The starting design is a 63-residue, three-helix minibinder that sits with its second helix against bacterial dihydrofolate reductase.

Target sequence: MTVHAIVAMTRDGVIGKRNALPWKLKGDLPRFKRLTMGQTVIMGLRTFESIGRPLPGRNTIVLDDQGREIEGLAVARSIAEAMELARSYGTDIFVIGGASVYAQMLPLVEVLHVSHVKKDYDGDVYFPEYNRSAWREVAREEYPEFEAVTYERVKIKRQAL

Starting binder: NIKPLTPAERAEFMEKFKMMVRQYQNGRPNQILAYYLYDVADDNGLSFDDLEAEAERKVAAEQ

Computed backbone of the complex, before any changes:
């Protein structure tokens, strides 16, 4: 079981603006489906409410610390509960947002799938700060509006003595 | 597991496409909604681009 995060962000780490996301990444749509189909997705309640339905063909876990019920869907009140439930599904896990869920789960993420948006956009929602040296590029795919880059977390090394 | 959408399901699907179009026009795009709409279109052998264009026409006619 591998924990992934998948996100689109600008050079400055903008993943959104409260009133607008100023980009449309059409090439990202089939890539997202290819990466996540048959897997488990973890998202915040606001992210789920923005579509109102689970993504077809995935196991959906909604992270909501108040444990609000959603008919037909698994709701986890904590990351520990979400991980326990995801283990029972026996698939890889994809964290798909929003910002609070990324921030809480990033320490568990082993593979990071980033769509690096080429245009600069102002925003007020950011991907959490992360240590770039802890991540190694392992794949790259070029698109007109973005670069899709896959990073793997570098194994913890002994510190120089 | 591909089954034709019923007329009711097709209407609901088009309403979500129109929602995506309105969100783009208002500067509030929702990439997660786009992922959902792409998946459903692809699973049903439908063109996302054609459905988007249809939704754009319908939204324009409502304004």
């Amino acid at each position: 079981m591998t924990v992934h995060a998948i996100v689109a962000m600008t050079r400055d780490g903008v993943i959104g603006k409260r009133n607008a996301l100023p980009w449309k990444l059409k090439g990202d749509l089939p890539r997202f489906k290819r990466l996540t189909m048959g897997q488990t997705v973890i998202m915040g309640l606001r992210t789920f409410e923005s579509i109102g339905r689970p993504l077809p063909g995935r196991n959906t876990i909604v992270l909501d610390d108040q444990g609000r019920e959603i008919e037909g869907l698994a709701v986890a009140r904590s990351i520990a509960e979400a991980m326990e439930l995801a283990r029972s599904y026996g698939t890889d896990i994809f964290v798909i947002g929003g910002a609070s869920v990324y921030a809480q789960m990033l320490p568990l993420v082993e593979v990071l799938h980033v769509s690096h948006v080429k245009k600069d956009y102002d925003g007020d929602v950011y991907f959490p700060e992360y240590n770039r040296s802890a991540w190694r590029e392992v794949a790259r795919e070029e698109y007109p509006e973005f670069e899709a880059v896959t990073y793997e977390r570098v194994k913890i090394k002994r510190q120089a003595l | 597991n591909i089954k034709p959408l019923t007329p009711a399901e097709r209407a609901e699907f088009m309403e979500k496409f129109k929602m995506m179009v309105r969100q783009y026009q208002n500067g509030r795009p929702n990439q997660i909604l786009a992922y959902y709409l792409y998946d459903v279109a692809d699973d049903n052998g439908l063109s996302f681009d054609d459905l988007e264009a249809e939704a754009e026409r319908k939204v324009a006619a409502e304004q």

On helix 2, the binder's Ile32, Tyr35, Tyr36 and Tyr38 meet a largely nonpolar surface that includes the target's Leu29, Phe32, Ile51 and Leu55. Acidic residues from all three helices pair with the target's surrounding lysines and arginines. All structures and binding outcomes here are computed, not measured. Each mutant is made from and compared with the current lead, initially the starting design.

How do glutamate in place of Tyr38 and methionine in place of Phe48 look for binding? Poor; predicted binding deteriorates sharply. The original rings, on helices 2 and 3, both rest against the target's Leu29, and the tyrosine also meets its Pro30 and Lys33. The mutant cannot be placed reliably. A charge may suit this nonpolar patch badly, but either replacement could contribute.

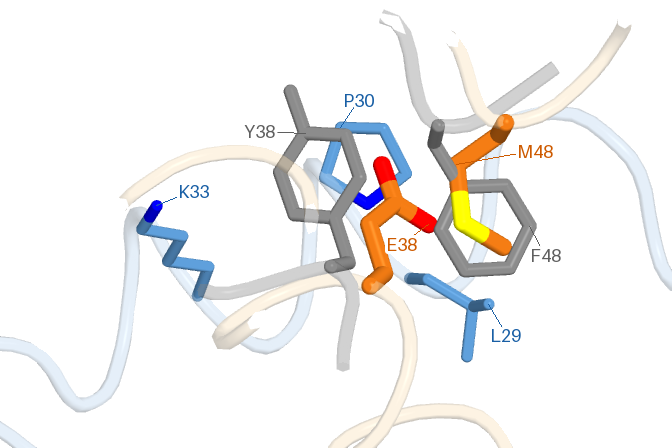
Glutamate in place of Tyr38 and methionine in place of Phe48, with old side chains gray, new ones orange, and the target's Leu29, Pro30 and Lys33 blue. In every panel, a dashed line is a polar contact in that particular model; the text follows the consensus of the predictions, so the two can differ.

Before serine in place of Glu12 goes on the order sheet, does it hurt binding? No, it is predicted to be essentially neutral. Helix 1 loses a salt bridge to the target's Arg53, and serine finds no lasting partner. Water competes for exposed charges, which may make this pair worth little.

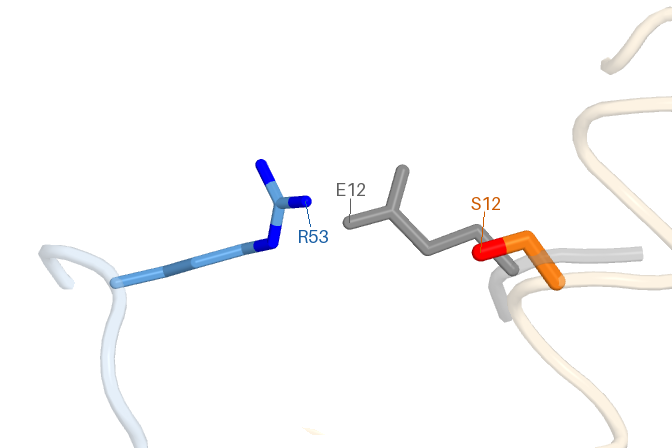
Serine in place of Glu12, shown with the target's Arg53.

How would lysine in place of Arg28 and glutamate in place of Tyr38 change engagement with the target? They greatly weaken modelled engagement. In the current lead, the loop residue Arg28 lies against the target's Ala20; for the mutant, no dependable arrangement emerges. Two poor mutants now share Glu38, casting suspicion on the loss of the ring, though neither isolates it.

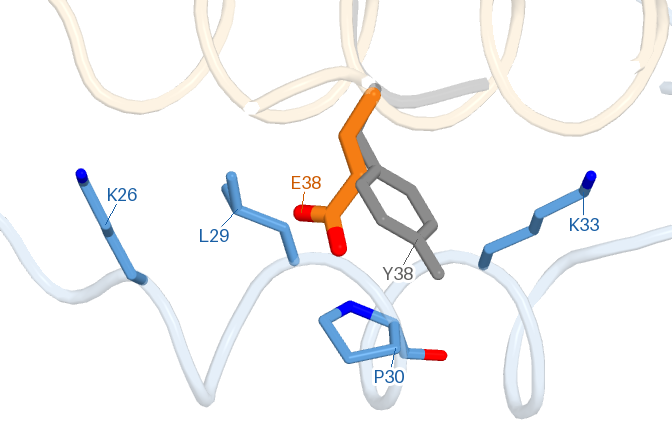
Glutamate in place of Tyr38, overlaid on the current lead's pose, with the target's Lys26, Leu29, Pro30 and Lys33.

Do valine in place of Ile32 and alanine in place of Tyr36 raise, lower or preserve binding? They lower predicted binding. Valine keeps the contacts with the target's Thr47 and Ile51, whereas alanine reaches its Ile51 but no longer Arg53, Leu55 or Pro56. That lost coverage is the likelier cause, and a new salt bridge from binder Glu56 to target Lys24 does not make up the difference.

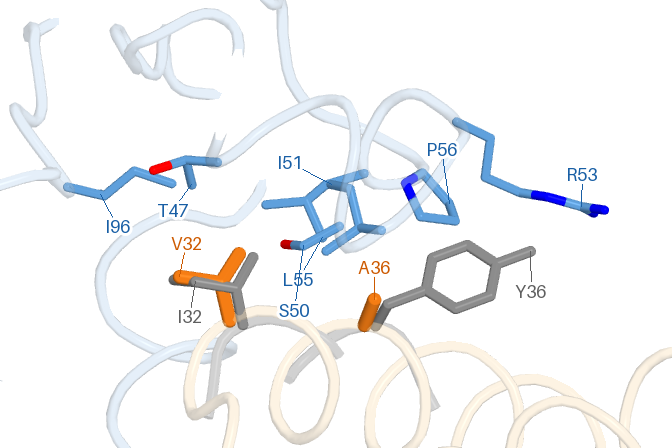
Alanine in place of Tyr36 and valine in place of Ile32, with the target's Thr47, Ile51, Arg53, Leu55 and Pro56.

How do lysine in place of Arg28 and histidine in place of Glu52 look for binding? Unremarkable, with predicted binding about the same. The lysine leaves the target's Ala20 and just grazes its Arg18. On helix 3, histidine gives up salt bridges to the target's Lys24 and Lys26, so these peripheral contacts seem dispensable here.

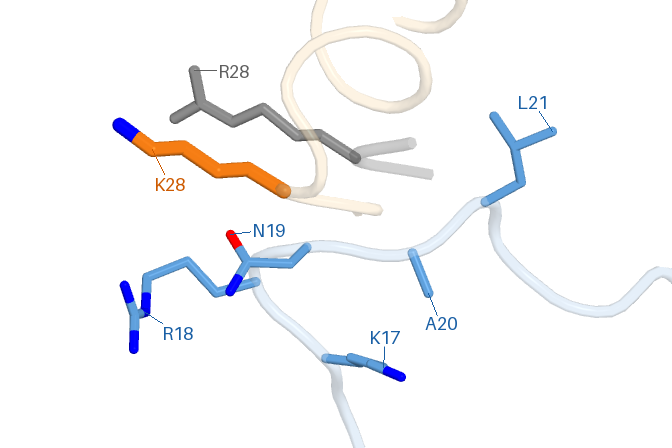
Lysine in place of Arg28, with the target's Arg18, Asn19 and Ala20.

Before ordering proline in place of Gly27 and glutamate in place of Tyr35, should we expect harm? Yes, modelled binding suffers badly, and no reliable bound structure results. The binder's Tyr35 normally hydrogen-bonds to the target's Asp28 and nestles against its Leu29 and Phe32, so glutamate would set like charges together. Proline could also distort the binder's loop, where glycine only skims the target.

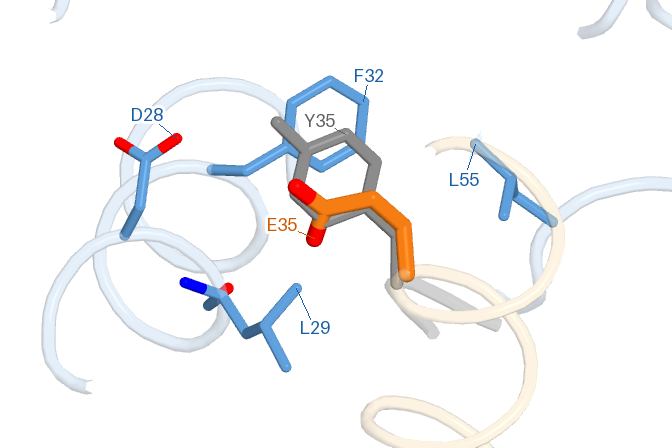
Glutamate in place of Tyr35, with the target's Asp28, Leu29, Phe32 and Leu55.

How would histidine in place of Ile32 change engagement? It strengthens predicted engagement, and this mutant becomes the current lead. Histidine retains the packing against the target's Thr47 and Ile51 and adds a hydrogen bond to the backbone of its Ile96. A ring that both fills the space and offers a polar atom probably explains the gain.

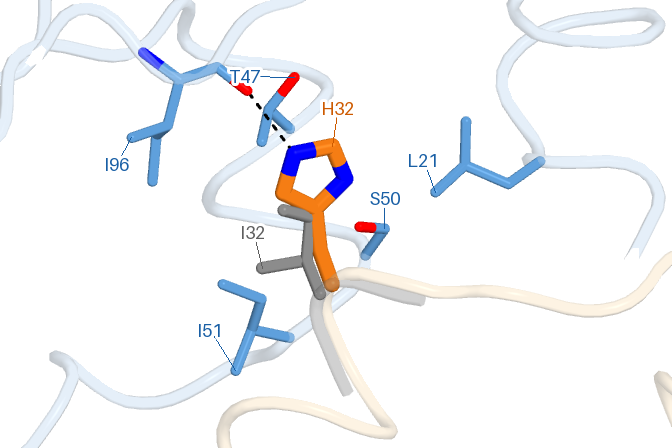
Histidine in place of Ile32, with the target's Thr47, Ile51 and Ile96.

Does alanine in place of Val40 raise, lower or preserve binding? It lowers computed binding steeply. This helix 2 valine only brushes the target's Pro56, so losing that contact hardly explains the drop. The binder's Lys16 also loses its hydrogen bond to the target's Ile51 backbone and sits near the like-charged target Arg53. Valine may help position the binder's helices.

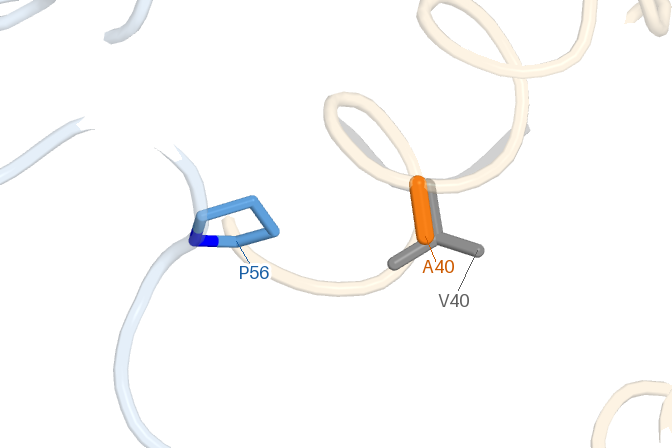
Alanine in place of Val40, with the target's Pro56.

How does valine in place of Lys16 look for binding? Unremarkable; predicted binding holds steady, and the replacement is not kept. Helix 1 loses the hydrogen bond to the target's Ile51 backbone, along with the salt bridge from binder Glu12 to target Arg53, which valine scarcely reaches. Neither link appears essential.

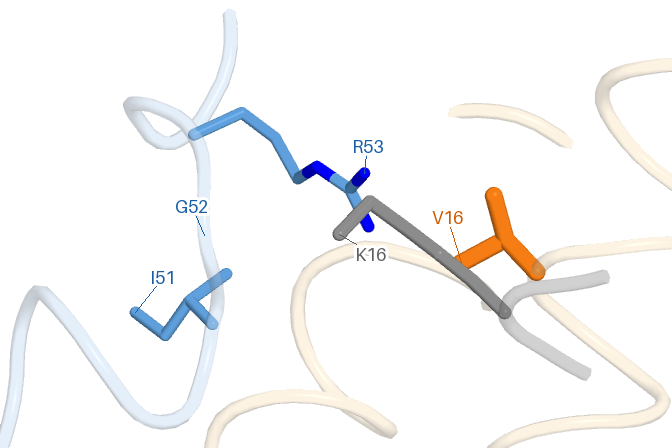
Valine in place of Lys16, with the target's Ile51, Gly52 and Arg53.

Before phenylalanine in place of Tyr38 and leucine in place of Val40 are ordered, do they hurt binding? Yes, predicted binding suffers. Phenylalanine still covers the target's Leu29, Pro30 and Lys33, while leucine loses the light touch on its Pro56. Given the alanine result, valine's shape may matter, but the missing tyrosine hydroxyl cannot be excluded.

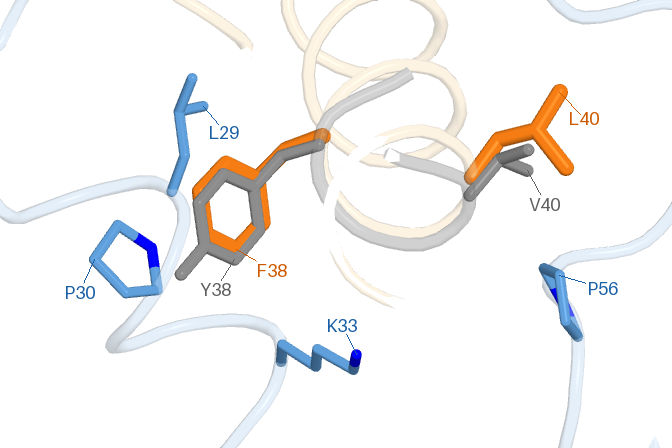
Phenylalanine in place of Tyr38 and leucine in place of Val40, with the target's Leu29, Pro30, Lys33 and Pro56.

How would glycine in place of Gln31 and tryptophan in place of Asp42 change engagement? They severely weaken modelled engagement. Glycine forfeits packing against the target's Leu21 and a hydrogen bond to its Leu25 backbone, and may loosen helix 2. Tryptophan trades a salt bridge with the target's Lys33 for simple contact, although binder Asp39 now pairs with that lysine. Either replacement could be responsible.

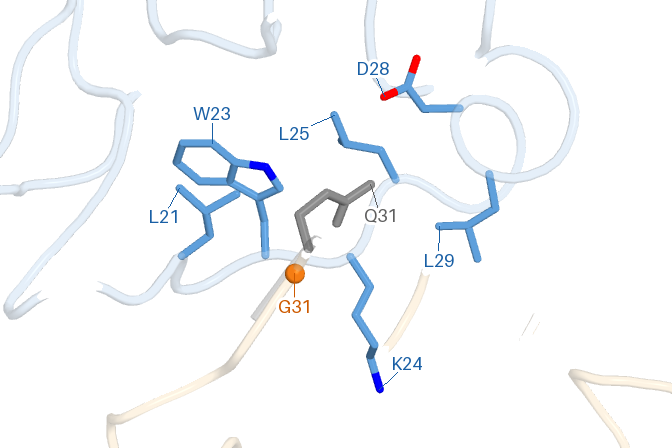
Glycine in place of Gln31, with the target's Leu21, Trp23 and Leu25.

Do glutamine in place of Tyr36 and glutamine in place of Glu52 raise, lower or preserve binding? They lower predicted binding greatly. The binder's Gln36 meets the target's Leu55 but not its Ile51, Arg53 or Pro56, and the salt bridges from binder Glu12, Asp49 and Glu52 disappear. Since an earlier mutant tolerates losing Glu52, the missing ring is the stronger suspect.

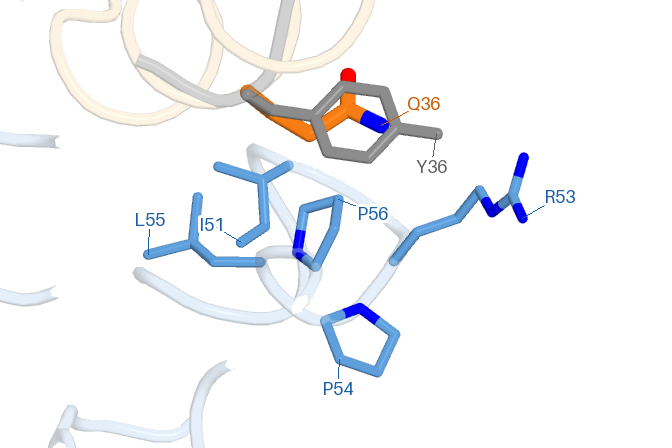
Glutamine in place of Tyr36, with the target's Ile51, Arg53, Leu55 and Pro56.

How do valine in place of Lys16 and threonine in place of Asp39 look for binding? Promising: predicted binding improves, and both join His32 in the current lead. Threonine stays against the target's Pro56, leaves its Lys33, and exchanges a salt bridge with its Arg58 for a hydrogen bond. Valine now rests on the target's Arg53. Because valine alone is neutral, the gain probably comes from threonine or the combination; a small uncharged group may be easier to bury.

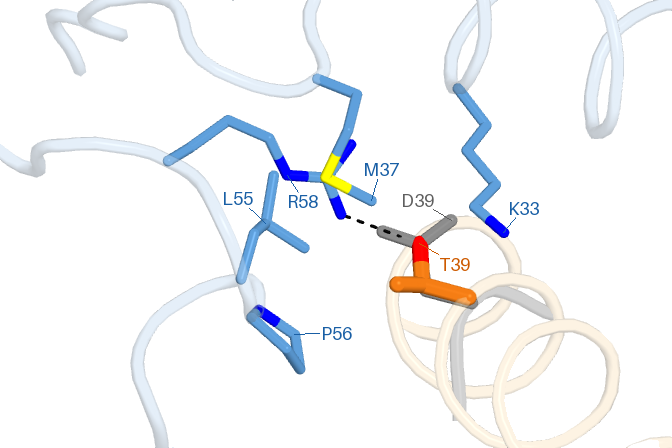
Threonine in place of Asp39, with the target's Lys33, Pro56 and Arg58.

Before lysine in place of Met19 and serine in place of Asn44 go on the order sheet, do they hurt binding? No, they are predicted to help, and both enter the current lead. The helix 1 methionine has only a glancing contact with the target's Arg53, which lysine loses. On helix 2, neither asparagine nor serine steadily touches the target. The contacts do not explain this gain.

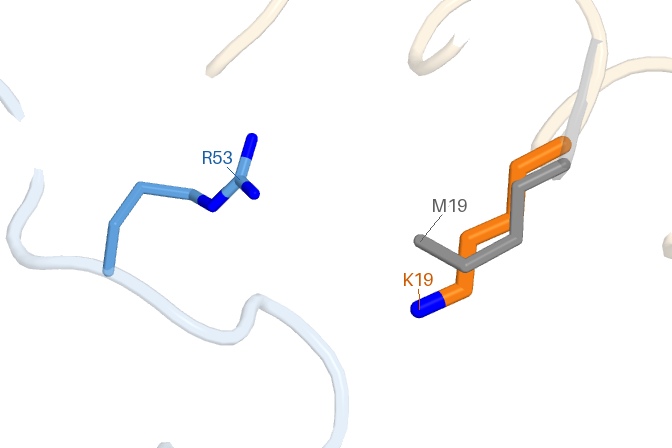
Lysine in place of Met19, with the target's Arg53.

How would methionine in place of Arg28 and glutamine in place of Thr39 change engagement? They sharply weaken computed engagement. Methionine keeps the contact with the target's Ala20. Glutamine keeps those with the target's Pro56 and Arg58, reaches its Lys33 and Met37, and adds a hydrogen bond to the Pro56 backbone. The longer side chain may crowd the site, though losing the arginine could also matter.

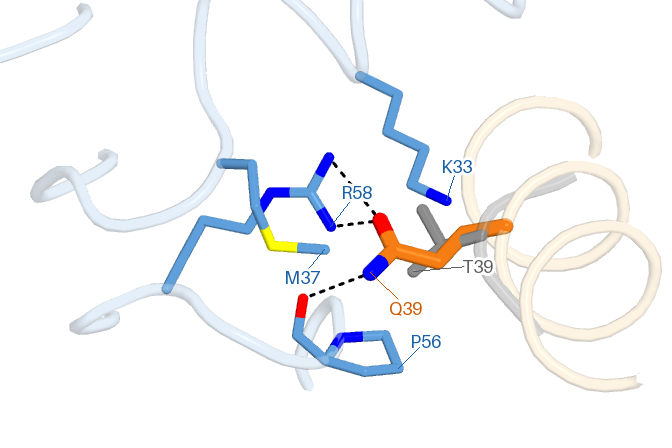
Glutamine in place of Thr39, with the target's Lys33, Met37, Pro56 and Arg58.

Does phenylalanine in place of Thr39 raise, lower or preserve binding? It lowers predicted binding by a wide margin. The ring touches the target's Phe32, Lys33, Leu55, Pro56 and Arg58, but the hydrogen bond to that arginine is gone, and binder Val16 leaves target Arg53. Broader contact need not mean better fit: this site seems to prefer something small and polar.

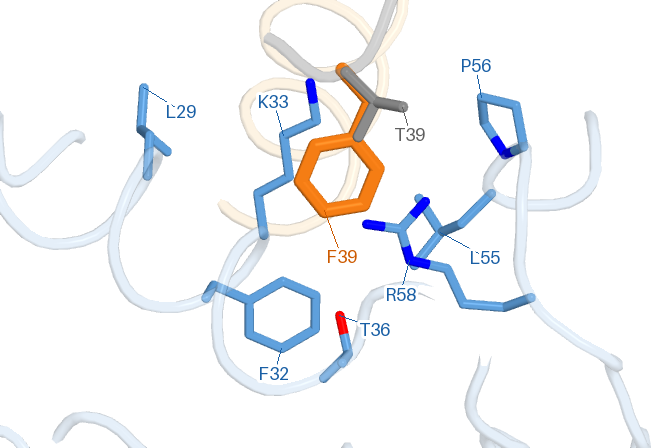
Phenylalanine in place of Thr39, with the target's Phe32, Lys33, Leu55, Pro56 and Arg58.

How do tyrosine in place of His32 and tryptophan in place of Tyr38 look for binding? Unremarkable, with modelled binding much the same. Tyrosine reproduces histidine's packing and its hydrogen bond to the target's Ile96 backbone, while tryptophan still covers the target's Leu29, Pro30 and Lys33. The larger rings appear to do the same jobs, and neither is kept.

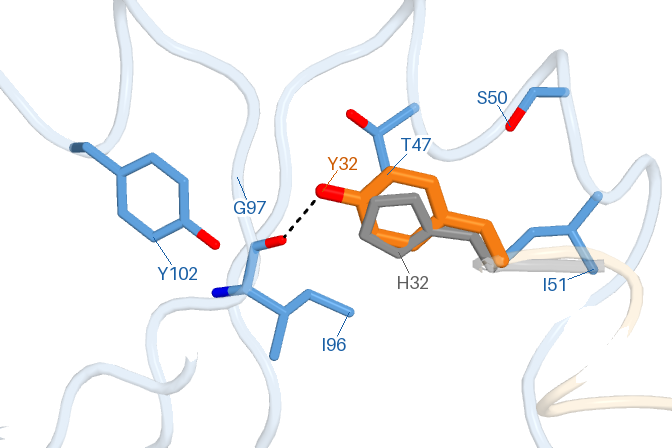
Tyrosine in place of His32, with the target's Thr47, Ile51 and Ile96.

Before ordering tryptophan in place of Tyr36 and glutamine in place of Asp49, should we expect harm? No, the prediction is essentially neutral, and the current lead stands. Tryptophan holds the contacts with the target's Ile51, Arg53 and Pro56 and adds its Leu55, while glutamine drops a helix 3 salt bridge to the target's Lys26. Both may be harmless, or their effects may cancel.

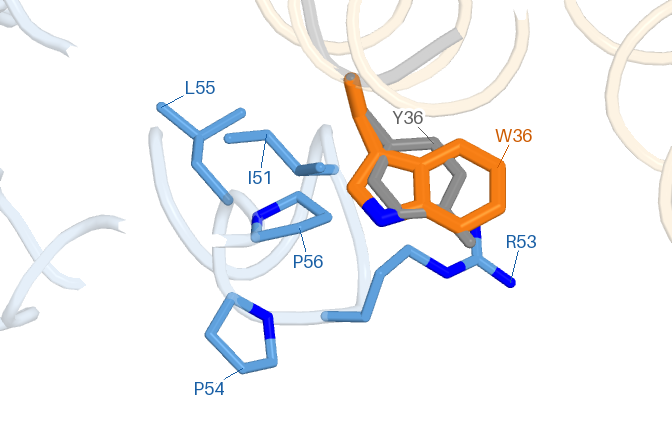
Tryptophan in place of Tyr36, with the target's Ile51, Arg53, Leu55 and Pro56.

The best design overall carries valine in place of Lys16, lysine in place of Met19, histidine in place of Ile32, threonine in place of Asp39 and serine in place of Asn44. It is predicted to bind far better than the start, with a confidently modelled interface.

Final binder: NIKPLTPAERAEFMEVFKKMVRQYQNGRPNQHLAYYLYTVADDSGLSFDDLEAEAERKVAAEQ

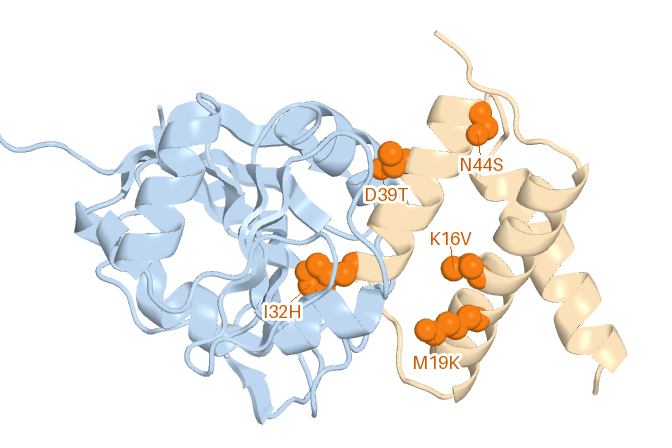
The final complex, with the target pale blue, the binder pale orange and side chains that differ from the start as orange spheres.

The predictions favor a binder whose second helix carries the interface with aromatic side chains. Binder position 35 lies by the target's Asp28 and Phe32, position 36 by its Ile51 and Pro56, and position 38 by its Leu29 and Pro30. Mutants with tryptophan at 36 or 38 hold their ground, while all those lacking one of these rings fare worse, though each carries a second replacement.

They also favor well-fitted hydrogen bonds: a polar ring at binder position 32 to reach the target's Ile96 backbone, a compact threonine at 39 for the target's Arg58, and probably glutamine at 31 for the target's Leu25 backbone. Keep the binder's Val40 despite its slight contact, retain Val16 alongside Thr39, and take Lys19 and Ser44 as a pair. The outer salt bridges from binder Glu12, Asp49 and Glu52 each look negotiable. Avoid glutamate at binder positions 35 and 38, a small or flexible substitute for the ring at 36, and long or bulky side chains at 39, even when they touch more of the target.